# Side-chain substitutions in a minibinder for an Actinomycetes ABC transporter

Target sequence: MNPGLRATGLRKAYRDLVVFDDLELDVPGGGILALTGSNGTGKSTLLECLAGAAPLDAGVIEVGGERSEPSSARHWRAVFGILDDFTWLPDLTVADHLMLMAPGPAPAEVEAALDAFGVAALGRRMPDSLSSGQRRRAALAAARVRPWRVLLLDEPEQHLDAAGVRTLADELTALATPDRCVVLASHSGALVDRLDCAVLDLTPDRA

Starting binder sequence: MISGVEIYRRIKKANLEAVRIVDVRPDTVELQLLDQKGNIHTLKLPRDDSPEGRREFERKMEEFERKYGR

A model of the two together, with the target as the first chain:
Amino acid sequence: MNPGLRATGLRKAYRDLVVFDDLELDVPGGGILALTGSNGTGKSTLLECLAGAAPLDAGVIEVGGERSEPSSARHWRAVFGILDDFTWLPDLTVADHLMLMAPGPAPAEVEAALDAFGVAALGRRMPDSLSSGQRRRAALAAARVRPWRVLLLDEPEQHLDAAGVRTLADELTALATPDRCVVLASHSGALVDRLDCAVLDLTPDRA
Amino acid sequence: MISGVEIYRRIKKANLEAVRIVDVRPDTVELQLLDQKGNIHTLKLPRDDSPEGRREFERKMEEFERKYGR
């Protein structure tokens, strides 16, 4: 079993509000983990902390079996988060944005990535000419061209119809090669069921 | 204004990758770029295409390309 993402003793609080404490997760290489729970249970905060976009109050993250500081360049290279809308250059096409993230010249890889998410015809479009669903699909396509070991997704099914959710599930399964892993927050039972993946329910215990 | 296409071409010619587009404003763009050694660098570029803005853009890009490009 290849190592993937391991986190131990994670803590995040905002003043008196503890979002999570002593949280553990272990996603092996090739694994997918779905974070579940109602809104406000800390799914997005956890993903932001794992990505290094928000600081942890305590805990350790390991990527590929090695300790990884979330604020470090090494962590940001290895951990790719699609957590909110991408910041797009308004005068650069969708395809050129993906080319910017890819190692070396990659026009065929970018075209194939856009095609996999049903937006191949939009590659020459500017991002501000796309619907929110089209921008979401274009952003998800970046996962096929940008190098990473850990992919983090916050409600990636948002703005997708049922066919789009099936495509997303199949693409994530394919992307989770033995040296990679995926963590996603999702409200979609259809997505989680199709992934047939491990689940971490962040809902607090009932009193 | 200095276009995203020009920024893209300079970055790719230098064999660099954008890890993230951090911020885009009318007068600036901020990028996190990965060099060939695996280090990430923040580069903040003017977008103003006046003679002054163009000179500053070229100065920053040339310095960055010299230090981290390949």

The target was an ABC transporter from Actinomycetes, possibly a single domain of it, and the binder was a 70-residue miniprotein. All structures and effects described here came from computational predictions of the interface, and none was measured.

The site spanned a target helix carrying Ala73, Trp76 and Arg77, a loop running from Thr87 to Leu92, and another helix carrying Met99 and Leu100. In the starting model, the binder's first helix lay against Leu92, Met99 and Leu100, while its strands covered Thr87, Leu89 and the Trp76 region. The target's Asp91 took a backbone hydrogen bond from binder Gly4 and formed a salt bridge with binder Arg47. Each variant carried one substitution and was compared with the working design, meaning the best one up to that point.

1. Let's talk about I21T. It hurt predicted binding, and the starting sequence remained the working design. Ile21, on the binder's first strand, had rested against the target's Thr87 and Leu89. With threonine there, the model could not place the binder reliably. Threonine keeps isoleucine's branch at the beta carbon but is smaller and carries a hydroxyl, which probably made it a poor partner for this largely nonpolar patch.

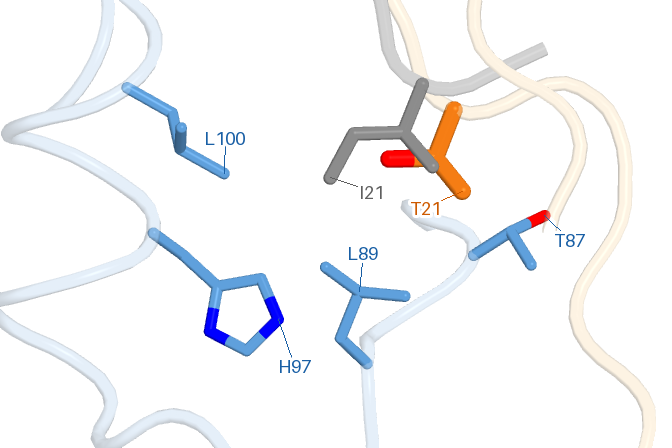
I21T near target Thr87, Leu89, His97 and Leu100, with the old side chain in gray, the new one in orange and target residues in blue. Here and below, any dashes link polar atoms that lie close in one sampled model; the text counts only contacts that most of the models share.

2. For V22I, the model expected binding to rise, and this variant became the working design. Position 22, also on the first strand, only grazed the target's Thr87 with either side chain. Elsewhere, binder Val29 lost its contact with target Leu89. Both valine and isoleucine suit a strand, and the contacts did not explain the gain.

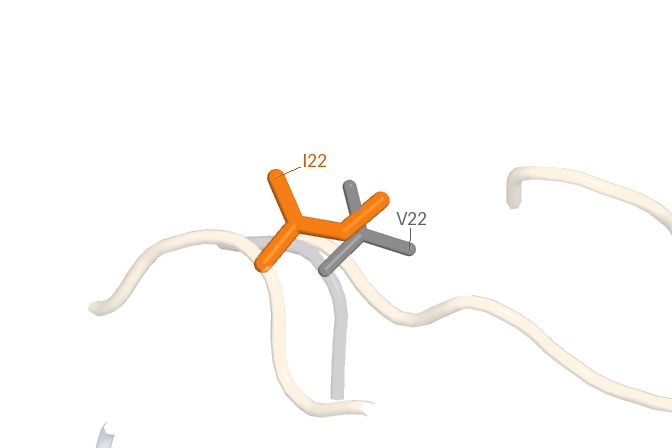
V22I, with no target residue near enough to be drawn.

3. Our calculations indicated that I11L disfavored complex formation, so Ile11 stayed. This residue sat on the binder's first helix against the target's Leu100, and leucine kept that contact. Since the two side chains are isomers, the cost may have come from the different position of the branch and its fit against the target.

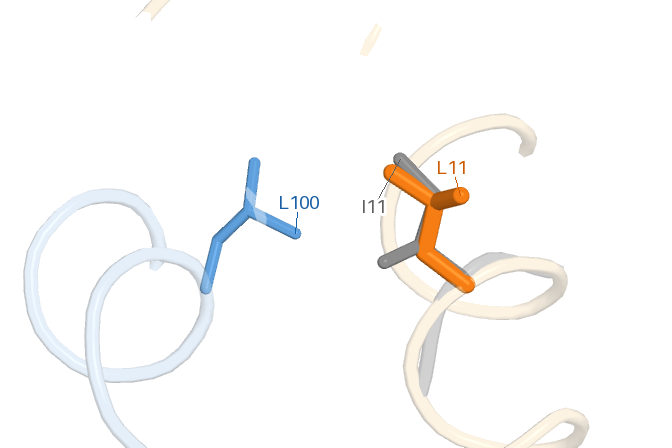
I11L beside target Leu100.

4. Next came I21L, which weakened predicted binding and was set aside. Leucine met the target's Thr87 and Leu89 just as isoleucine had, and binder Val29 even regained its contact with Leu89. The contacts alone did not account for the drop. Together with the threonine result, it suggested that position 21 needed both the nonpolar bulk and the shape of isoleucine.

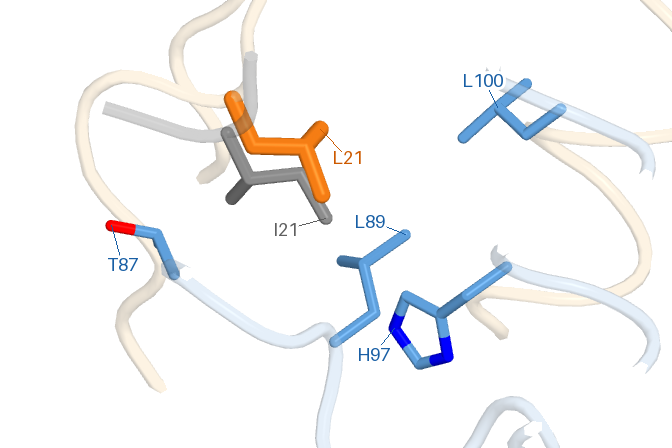
I21L among target Thr87, Leu89, His97 and Leu100.

5. With K12N, the model expected binding to fall sharply, and the working design kept its lysine. From the first helix, Lys12 had hydrogen-bonded to the backbone of target Met99 and Ala102 while leaning on Leu100. The asparagine variant had no dependable docked arrangement. Asparagine is much shorter and puts a polar amide where lysine has a hydrocarbon stem, so it may have lacked both the reach and the surface for this spot.

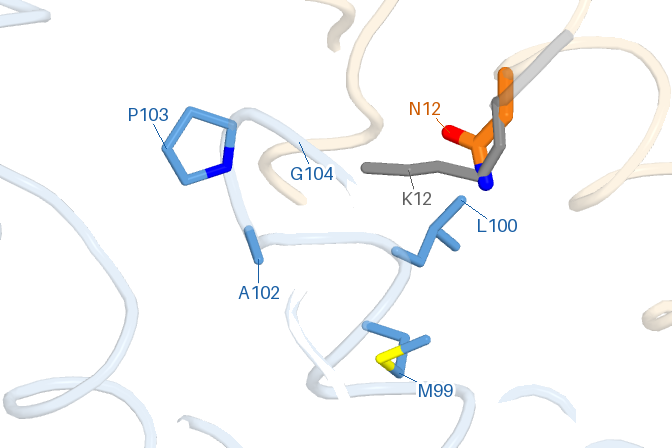
K12N, with the variant overlaid on the earlier design's pose, near target Met99, Leu100, Ala102, Pro103 and Gly104.

6. The calculations indicated that A18F strongly favored complex formation, and it joined V22I in the working design. Ala18, in the loop before the binder's first strand, had touched target Leu100 and shared a backbone-to-backbone hydrogen bond with it. Phenylalanine gave up that bond but lay against both Leu100 and Met101. Its ring probably buried hydrophobic surface that a methyl group could not reach. Other contacts shifted too: binder Lys12 gained a hydrogen bond to the Leu100 backbone, Glu17 met target Arg77 and Ile21 met target Trp88, while Tyr8 left target Leu92.

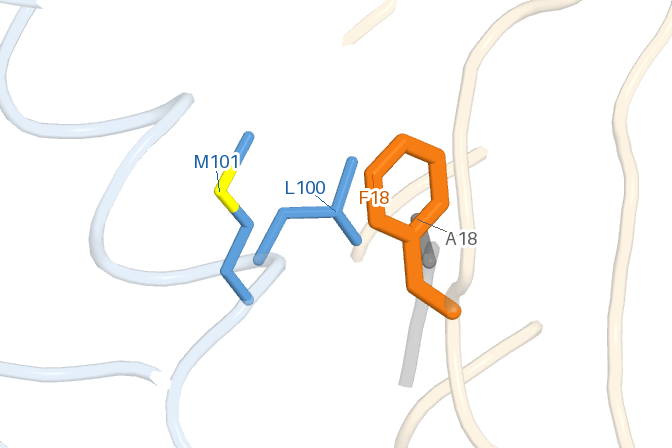
A18F beside target Leu100 and Met101.

7. Then there was L33I. It helped predicted binding and was carried forward with V22I and A18F. Neither side chain at this second-strand position made lasting contact with the target. However, binder Tyr8 now rested on target Leu92 and Asp96, and binder Gly38 formed a backbone-to-backbone hydrogen bond with target Ala73, although Lys12 lost its bond to Leu100. The benefit was presumably indirect, perhaps because beta-branched isoleucine steadied the strand and adjusted how the binder sat.

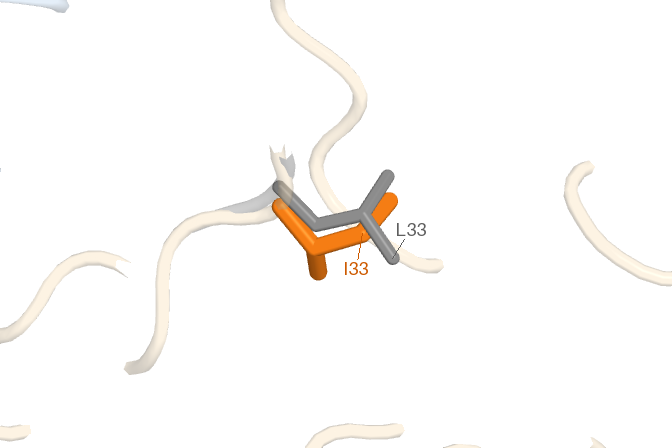
L33I, with no target residue within drawing range.

8. For L34M, the model expected binding to decline, so Leu34 was retained. On the binder's second strand, leucine had contacted target Ala73, Trp76 and Arg77, and methionine kept only Ala73 and Trp76. Binder Glu17, Arg20 and Ile21 lost their respective contacts with target Arg77, Trp76 and Trp88. The binder's Arg70 also came close to the target's Arg77, bringing positive charges together. The flexible, unbranched methionine may have braced this region less well.

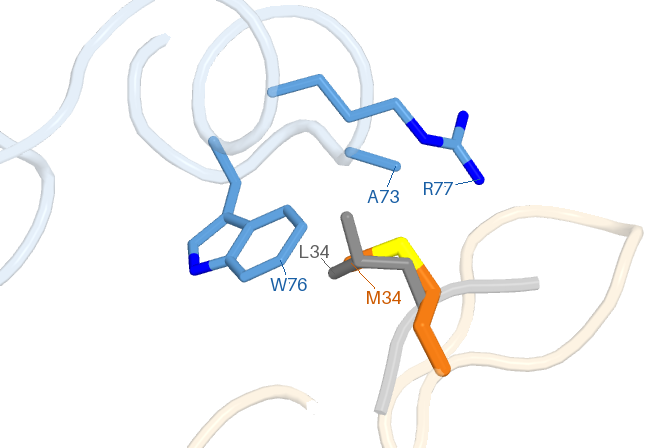
L34M against target Ala73, Trp76 and Arg77.

9. Our calculations indicated that I2Q strongly disfavored the complex, and it was dropped. Position 2, in the binder's N-terminal loop, only brushed target Asp91 before and after. Binder Ser3 gained backbone and side-chain hydrogen bonds to Asp91, and Lys12 regained its bond to target Leu100. Meanwhile, Tyr8 left target Asp96, Leu34 left target Trp76, and the bond from Gly38 to target Ala73 disappeared. The polar substitution seemed to have shifted the binder, trading away useful packing for hydrogen bonds that did not compensate.

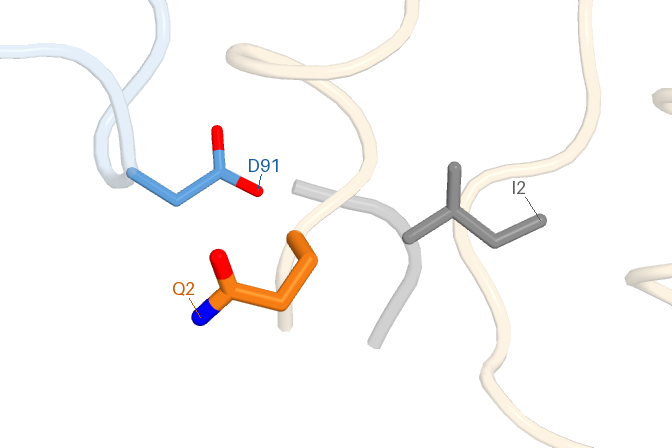
I2Q near target Asp91, with the old binder overlaid on the new pose.

10. Let's turn to K12M. It left predicted binding about the same, and Lys12 stayed. Methionine could not reproduce lysine's hydrogen bonds to the backbone of target Met99 and Ala102, and it made only glancing contact with Met99 and Leu100. Binder Arg20, Val24 and Val29 also lost contacts with target Trp76, Thr87 and Leu89, respectively. Lysine's charge and hydrogen bonds thus appeared dispensable. Given the asparagine result on an earlier design, a long side chain with a nonpolar stem may have mattered more.

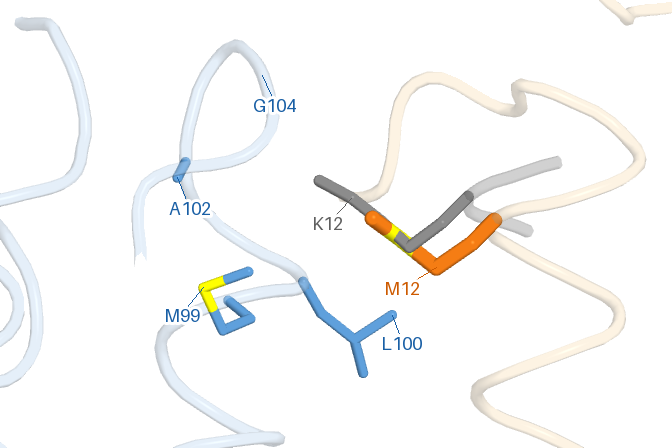
K12M near target Met99, Leu100, Ala102 and Gly104.

11. When I21L was tried on the updated working design, the model expected binding to fall steeply, and isoleucine was kept. Both side chains touched target Thr87, Trp88 and Leu89. The losses appeared farther away: binder Gln32 left target Trp76, Ile40 left target Ser72, and Asp35 lost its backbone hydrogen bond to target Arg77. A change in branching here may have altered the seating of the whole sheet.

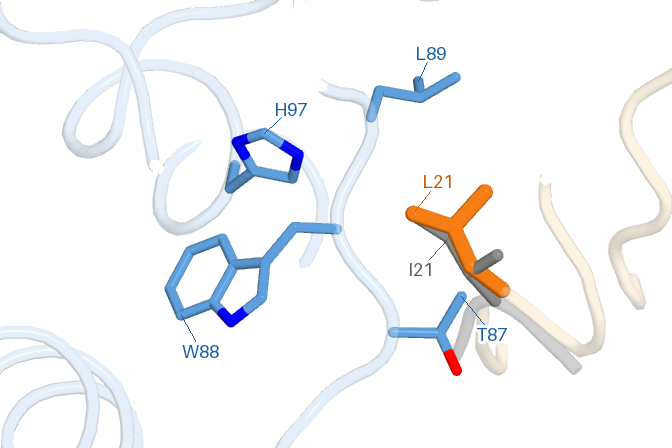
I21L among target Thr87, Trp88, Leu89 and His97.

12. The calculations indicated that I22L was roughly neutral toward complex formation, and the working design was unchanged. Like isoleucine, leucine barely reached target Thr87. The swap that was costly at neighboring position 21 was tolerated here, plausibly because this side chain had little target surface to match.

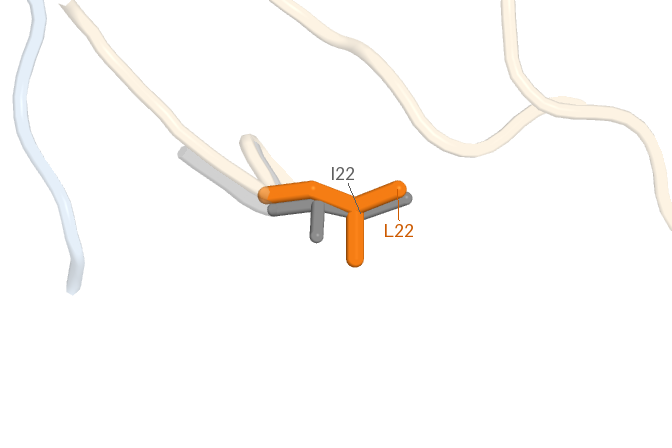
I22L, with no target residue close enough to appear.

13. Consider Y8F. It made little difference to predicted binding, so Tyr8 remained. From the binder's first helix, either ring lay against target Leu92, Asp96, Met99 and Leu100. Phenylalanine lacks only tyrosine's hydroxyl, which suggested that the aromatic ring did the work.

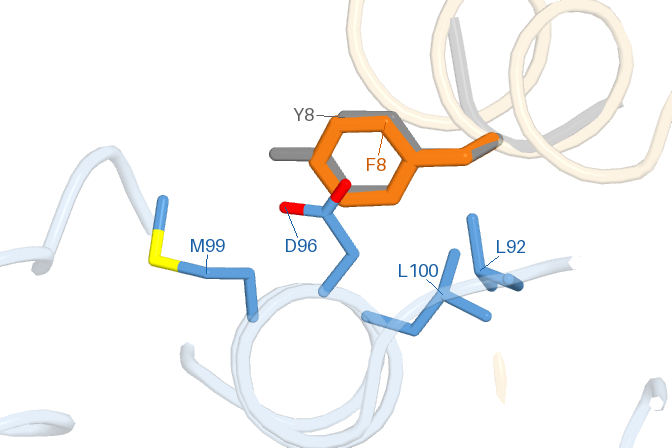
Y8F against target Leu92, Asp96, Met99 and Leu100.

14. For F18D, the model expected binding to drop substantially, and Phe18 stayed. Aspartate abandoned target Leu100 and Met101. It instead touched and hydrogen-bonded to target Trp76 and formed a salt bridge with target Arg146, which also had the like-charged binder Arg20 close by. Binder Lys12 lost its bond to target Ala102, Val19 left Trp76, and Ile21 left target Trp88. Burying a charge carries a cost in lost hydration, and the new polar contacts apparently could not replace the ring's hydrophobic packing.

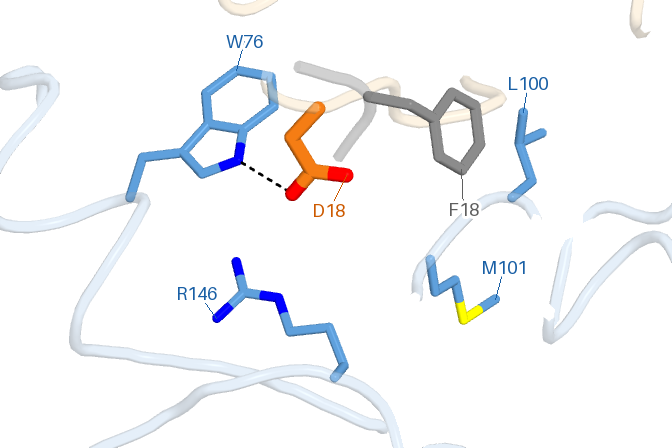
F18D with target Trp76, Leu100, Met101 and Arg146.

15. Revisiting I11L on the current working design, our calculations indicated that it strongly disfavored complex formation, and it was not adopted. This time leucine failed to hold isoleucine's contact with target Leu100, and nearby binder Tyr8 lost touch with target Asp96. Leucine had now fared worse on both backgrounds, with or without the Leu100 contact, which pointed to a preference for isoleucine's shape.

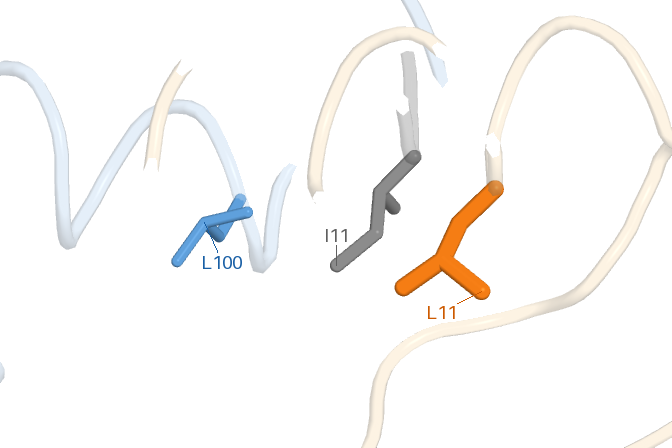
I11L near target Leu100.

16. Let's look at I40T. It left predicted binding essentially unchanged, and Ile40 was retained. On the binder's third strand, isoleucine had touched target Ser72 and Trp76, while threonine kept only Trp76. The Ser72 contact seemed to contribute little, and a smaller, more polar side chain could serve here.

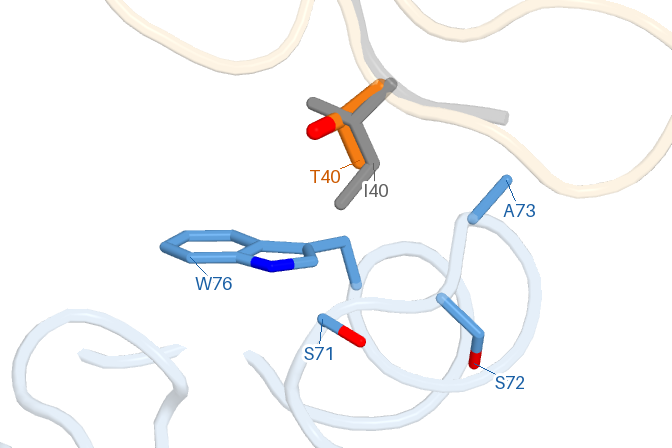
I40T near target Ser71, Ser72, Ala73 and Trp76.

The best design overall was variant 7, which combined V22I, A18F and L33I. Its predicted binding was far better than that of the starting design, and its interface was modelled with confidence.

Final binder sequence: MISGVEIYRRIKKANLEFVRIIDVRPDTVELQILDQKGNIHTLKLPRDDSPEGRREFERKMEEFERKYGR

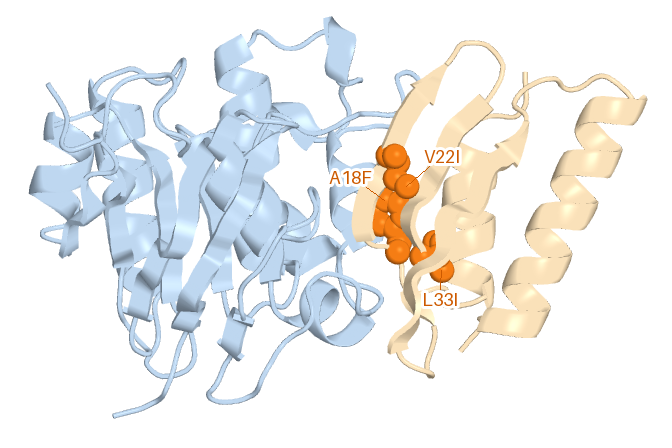
The whole final complex, with the target in pale blue, the binder in pale orange and the side chains that differ from the start as orange spheres.

For this target, the predictions favored well-fitted hydrophobic side chains around Leu100 and Met101. That meant a large nonpolar residue, phenylalanine, at binder position 18, isoleucine at 11, and either tyrosine or phenylalanine at 8. Position 12 accepted a long side chain, lysine or methionine. They also favored isoleucine at 21 against the target's Thr87, Trp88 and Leu89, and leucine at 34 against its Ala73, Trp76 and Arg77. The final model kept the polar links from binder Gly4 and Arg47 to target Asp91 and included a salt bridge from binder Glu17 to target Arg77, though none of these binder positions was varied.

Away from the main contacts, the predictions favored isoleucine at 33 and either isoleucine or leucine at 22, while position 40 tolerated threonine. They argued against leucine at 11 or 21, methionine at 34, and the polar replacements Gln2, Asn12, Asp18 and Thr21. Where a variant gained hydrogen bonds or a salt bridge at the expense of nonpolar packing, the model preferred the packing.